Biochemist: The target is the prophage integrase IntS, possibly just one domain of it: MALSDTAIRNAKPQTKQYKLFDGGGLFLIVRPTGAKLWRLKYRFGGKELQLSIGTYPETTLKEARERREDARRTMDAGADPSVERKKVAAAAVLAAGSTFSVIAEE

The starting binder is a nanobody, numbered sequentially along its chain: EVQLVESGGGLVQPGGSLRLSCAASGYGFSKYDFGWYRQAPGKGREFVAAILSSDSTNYADSVKGRFTISRDNSKNTVYLQMNSLRAEDTAVYYCAAGYEEDVDTTYWGQGTQVTVSS

Predicted starting complex, target first:
């Protein structure tokens, strides 16, 4: 059954972490510390993998679902969503360094 | 790895206050999320309060408005300020810690006894 925002907000931590499932491989880990972590379970290259896609509530249910669909499109294009996320993060760090640090020192 | 040591428990009258401390050892304190749990005799351990590395907090409904969780990264310590204490708050209080990159591991302290009695 798909999640609602009310169900997520009302989910309380327990001594053992547990999962709340939205479907399509999207689930939320409720950790004993109260952290609510979005994960996407997917298959790529014959392996079962997980992608960390944000933390509730900073990443909303709607945003988590959008990121699930983005990951599906990436896989449909033949790429691993985890690898693509790392490429985007690395490019952002490089661009920030080039705009500020590297240009200033050259 | 982190080790947790709770302190500050004791005997207090109804309506009184106590502050619990959870001292954490190890590097990276500011990256950890922390929670307080309690276990009354004959009951399961239940959630009390949590503070995330982002400083976001969450409370069990039974303690909202009376308890405040906080953290001091300079002392590697998490606090639980307990006000307006009631008999039903009597329990052993446990500190819990977790780190996002080690999702399968939760660290627990040994607990500290809080007794609210006339």

Where do they meet?

Structural biologist: Around the target's P13–T15 loop and its R31–A35 stretch, where a short loop joins two strands. The binder's framework residue Y37 packs against target Q14, T15 and P32 and hydrogen-bonds to the Q14 and P32 backbone. Binder F47 rests on target P13, binder R45 and W108 on target T15, and CDR3 runs past target R31. Every structure and every gain, loss or tie here is a computational estimate, not a measurement.

Biochemist: The first variant is A50E+L52F, in CDR2. A50 grazes target T33 and G34, and L52 packs against target A35. What happens?

Structural biologist: Predicted affinity falls sharply, and no reliable binding mode emerges. Both side chains grow and one gains a charge, so they may not fit against this turn, but their effects can't be separated.

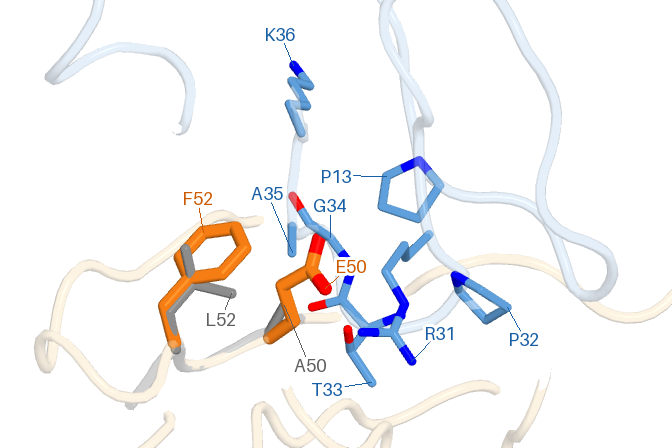
A50E+L52F overlaid on the earlier design's pose near target T33, G34 and A35, with old side chains gray, new ones orange and target residues blue. Throughout, dashed lines are the polar contacts of just the one model drawn; the text goes by what most predictions agree on, which may be fewer bonds.

Biochemist: What about Y99T in CDR3? The tyrosine only brushes target R31.

Structural biologist: It is predicted to bind better and becomes the current lead. Threonine touches R31 just as lightly, so the contacts don't explain the gain.

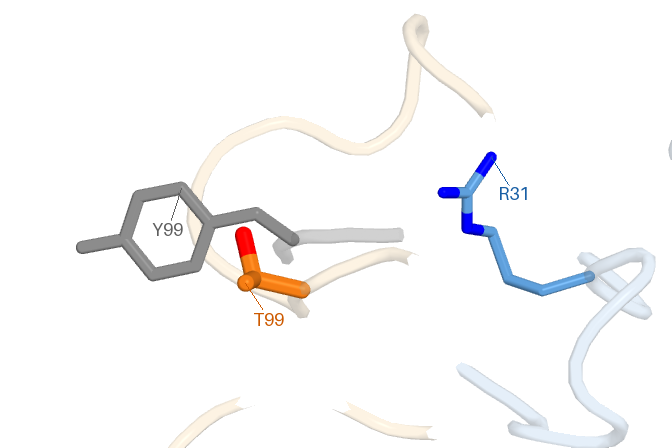
Y99T beside target R31.

Biochemist: Next is D33F+A97L. D33 in CDR1 packs against target T33, which A97 in CDR3 just reaches.

Structural biologist: The modelled interaction gets much weaker, and the complex can't be placed with confidence. Two larger hydrophobic residues may crowd T33, though either could be responsible.

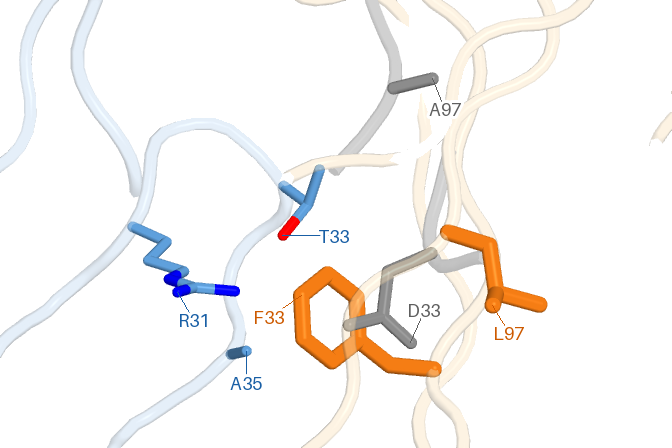
D33F+A97L with target R31, T33 and A35.

Biochemist: And L52W+E100Y? L52 lies against target A35, while E100 in CDR3 packs on target L37 and hydrogen-bonds to target T55.

Structural biologist: That is far inferior by the score, with no trustworthy pose. Tryptophan may be too large, or tyrosine may fail to replace the glutamate's hydrogen bond, or both.

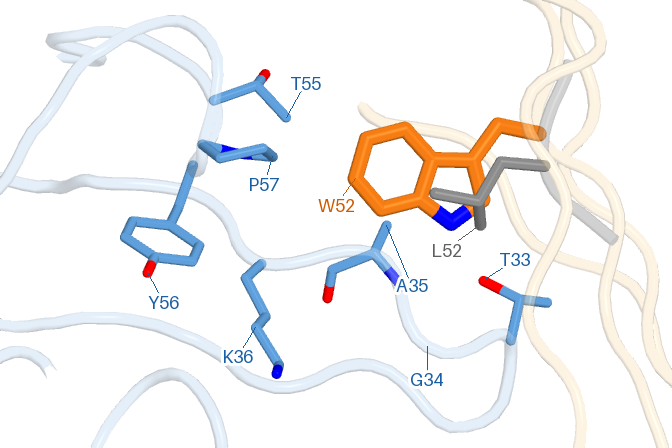
L52W near target G34, A35 and T55.

Biochemist: How does D104G fare? That CDR3 aspartate has only glancing contact with target Q17 and R31.

Structural biologist: Predicted affinity is essentially unchanged, so the current lead stays. The glycine backbone hydrogen-bonds to Q17, while binder V103 loses its backbone bond to R31. The two may cancel.

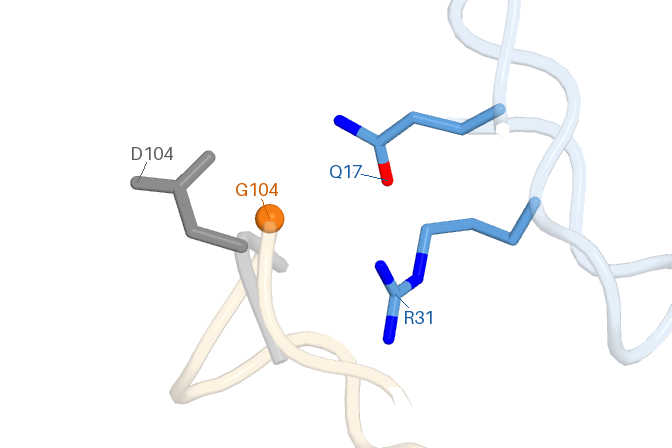
D104G with target Q17 and R31.

Biochemist: Further along CDR3, T106 packs against target P32. What does T106I do?

Structural biologist: It is about level by the score and isn't kept. Isoleucine packs against both R31 and P32, and binder T99 and D102 gain backbone hydrogen bonds to R31. Extra contacts needn't add up to a predicted gain.

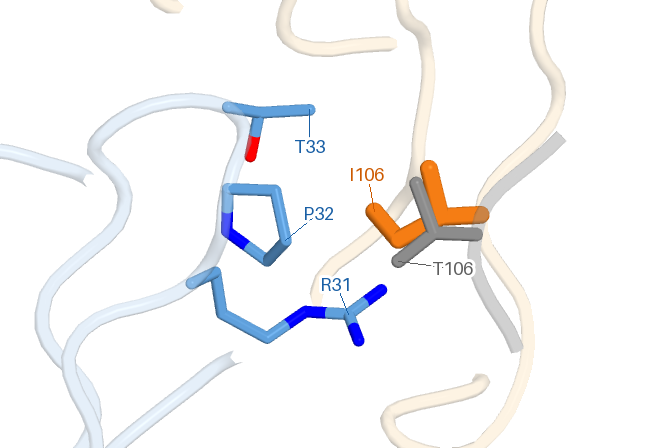
T106I alongside target R31, P32 and T33.

Biochemist: Then F34L+T106R. F34 in CDR1 skims target T33, and T106 still sits on P32.

Structural biologist: The pair is predicted to weaken binding greatly, leaving no dependable pose. A long, positive side chain beside target R31 could be repelled, but F34L may contribute too.

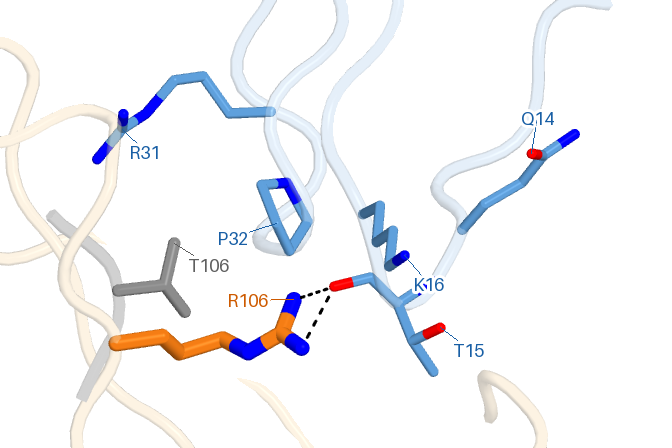
T106R near target K16, R31 and P32.

Biochemist: What about F34L+V103A? Besides F34's light touch on T33, that involves V103 in CDR3, which packs against target L37 and makes backbone hydrogen bonds to target Q17 and R31.

Structural biologist: It is predicted to bind worse. L34 still skims T33, and A103 keeps the R31 bond but loses the Q17 bond and the L37 packing. Alanine may be too short, although neither mutation is isolated.

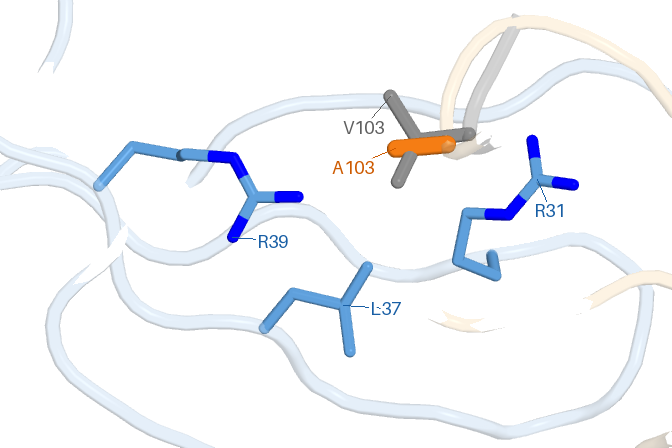
V103A with target R31, L37 and R39.

Biochemist: Now D33M alone, replacing the aspartate that lies against target T33.

Structural biologist: Predicted affinity falls steeply, and no convincing complex forms. This time the loss belongs to binder position 33. Methionine may be too long, or the carboxylate may matter.

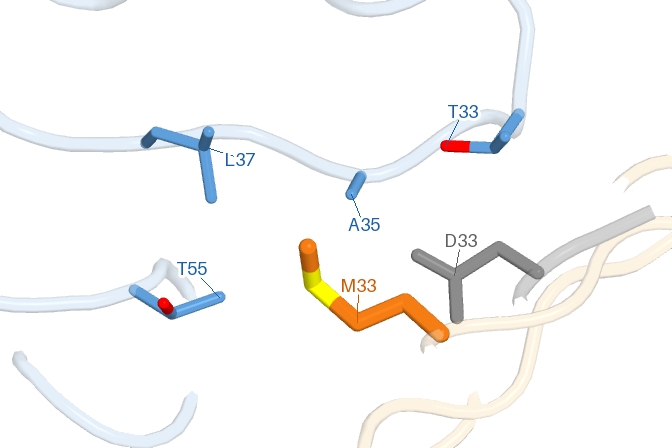
D33M near target T33, A35 and L37.

Biochemist: What of F34I+N58S? F34 is marginally in contact with target T33, as is N58 in CDR2 with target K12 and P13.

Structural biologist: The modelled interaction gets stronger, and this becomes the current lead, with Y99T retained. I34 still only skims T33, and S58 has no consistent target contact. Binder S54, however, gains a hydrogen bond to target E58. The loops may settle differently, but I can't credit either mutation alone.

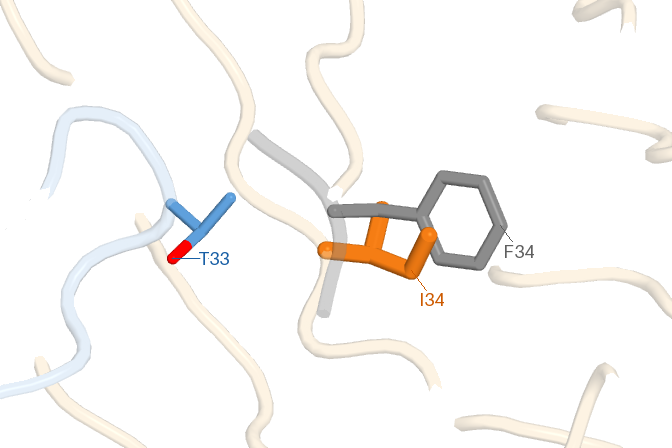
F34I beside target T33.

Biochemist: Next, A50Q, at the alanine that grazes target T33 and G34.

Structural biologist: It is inferior by the score. Glutamine packs against G34 and hydrogen-bonds to its backbone, but binder L52 loses the packing it has on G34 in the current lead. The longer side chain may get in its neighbour's way, which would also fit the A50E+L52F result.

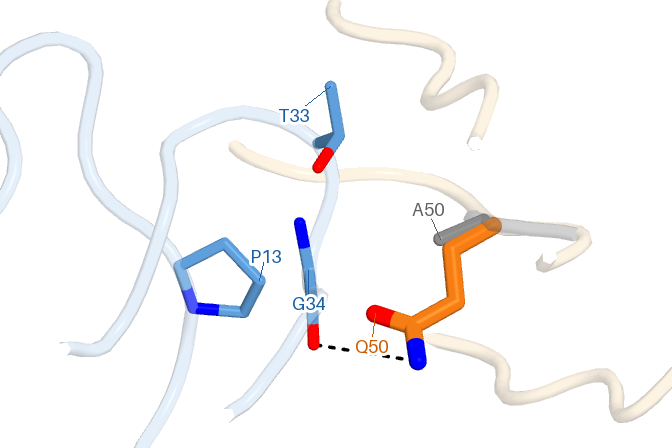
A50Q with target P13, T33 and G34.

Biochemist: And G35L? That CDR1 glycine hardly meets target T33.

Structural biologist: It is predicted to bind much worse, with no credible pose. Glycine's lack of a side chain probably leaves room for the target's loop, which leucine would fill.

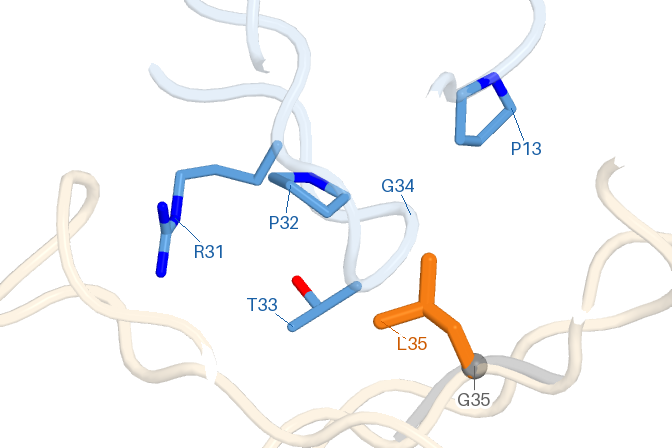
G35L overlaid on the earlier design's pose near target P32, T33 and G34.

Biochemist: What does D33V do to the position packed against target T33?

Structural biologist: The modelled interaction gets far weaker. Valine packs against T33 and A35, binder S56 gains a hydrogen bond to target E58, and binder D102 a backbone bond to target R31, while L52 comes off G34. Those contacts don't explain so large a loss. Valine is compact, so length can't be the whole story. All three replacements for D33 are hydrophobic, suggesting that its polarity or charge matters.

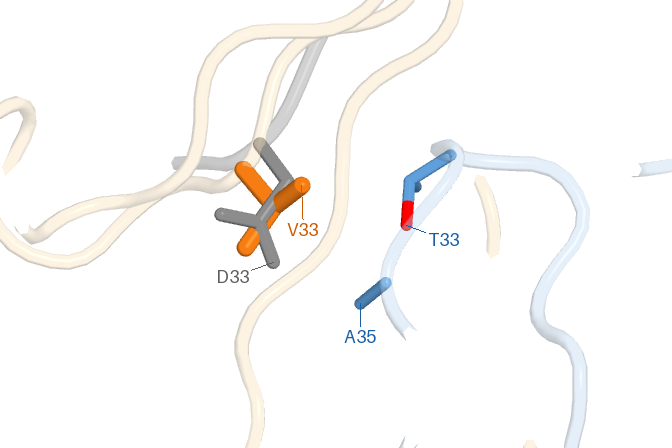
D33V against target T33 and A35.

Biochemist: Then A96Y, at the base of CDR3, where alanine makes faint contact with target T33.

Structural biologist: Predicted affinity falls a long way. Tyrosine packs against P32 and T33, and binder A50 and L52 now pack on T33 too. But L52 leaves G34, and two hydrogen bonds disappear: binder S54 to target E58, and binder E100 to target T55. The ring seems to wedge the partners into a different fit.

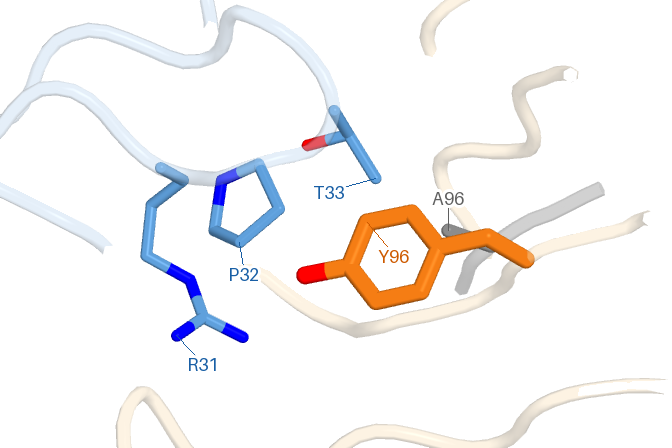
A96Y with target R31, P32 and T33.

Biochemist: How about L52I+G98Y? L52 packs against target G34 and A35, and G98 in CDR3 brushes target R31 and T33.

Structural biologist: Together they are predicted to weaken binding severely, and the pose becomes uncertain. I suspect the ring replacing glycine so near T33, but isoleucine's different branching could also matter.

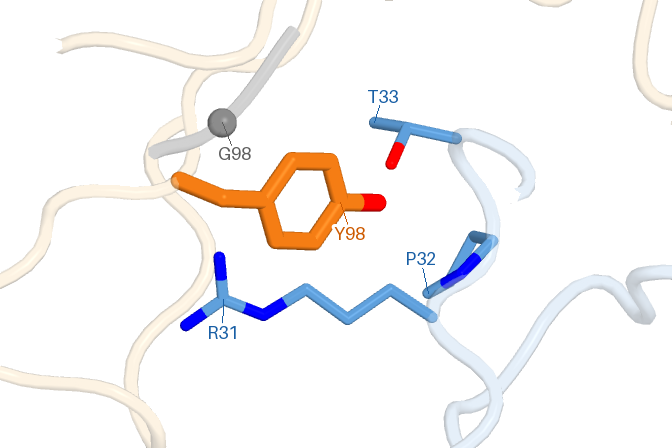
G98Y near target R31, P32 and T33.

Biochemist: And V103P? In the current lead, V103 packs against target R31 and makes backbone hydrogen bonds to it and to target Q17.

Structural biologist: The variant is far inferior by the score. Proline keeps a backbone bond to R31 but loses the packing and the Q17 bond. It has no amide hydrogen and restricts the backbone, which may distort the loop. Alanine loses Q17 and packing as well, so valine's shape probably helps hold this segment in place.

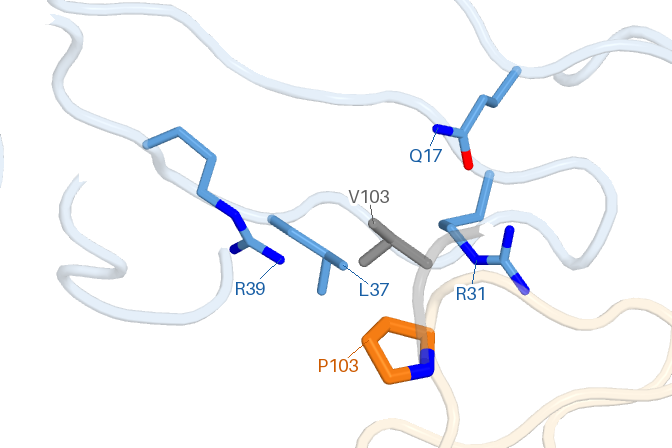
V103P with target Q17, R31 and L37.

Biochemist: What about S56Y in CDR2? The serine has no lasting contact with the target.

Structural biologist: Predicted affinity rises, making this the current lead. Tyrosine packs against target P57, although binder L52 loses its G34 contact. Aromatic rings pair well with proline, and there is probably room for one at this edge. It also suggests that losing G34 doesn't by itself explain the A50Q or D33V results.

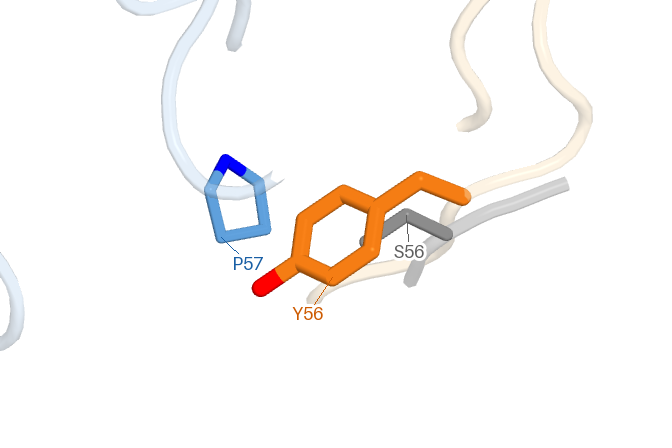
S56Y against target P57.

Biochemist: Which design comes out best overall?

Structural biologist: That one, F34I+S56Y+N58S+Y99T. It is predicted to bind far better than the starting nanobody, and its modelled interface is confident.

Its sequence is: EVQLVESGGGLVQPGGSLRLSCAASGYGFSKYDIGWYRQAPGKGREFVAAILSSDYTSYADSVKGRFTISRDNSKNTVYLQMNSLRAEDTAVYYCAAGTEEDVDTTYWGQGTQVTVSS

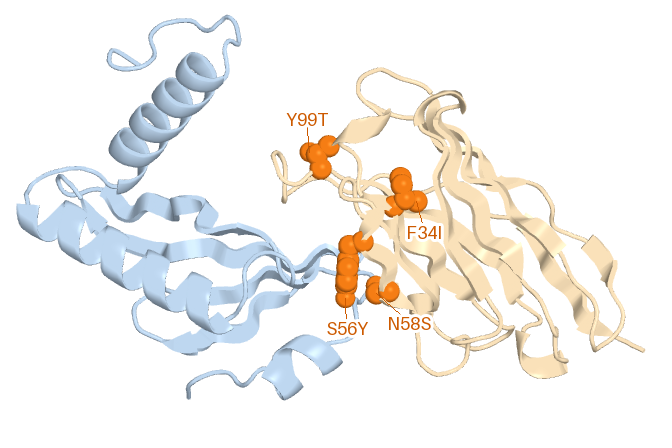
The whole final complex, with the target pale blue, the binder pale orange and the side chains that differ from the start as orange spheres.

Biochemist: So what does this target want from a binder?

Structural biologist: The predictions favor keeping the framework contacts, though no variant tests them: binder Y37 on target Q14, T15 and P32, F47 on P13, and R45 and W108 on T15. In CDR3, they favor valine at 103, with the V103 and T105 backbone bonded to target R31, and threonine or isoleucine at 106 over target P32. Binder E100 stays on target L37 and T55, and L52 on target A35, though neither is changed on its own.

Facing target T33, they favor aspartate at binder position 33 and small residues at 35, 50 and 96, probably also at 97 and 98. Threonine is preferred to tyrosine at 99, and I34 with S58 is favored as a pair. The place for added bulk is the edge, with an aromatic residue at binder position 56 against target P57. What they disfavor is bulk around the target's P32–G34 turn, a hydrophobic replacement for D33, proline at 103 and possibly a positive charge beside target R31.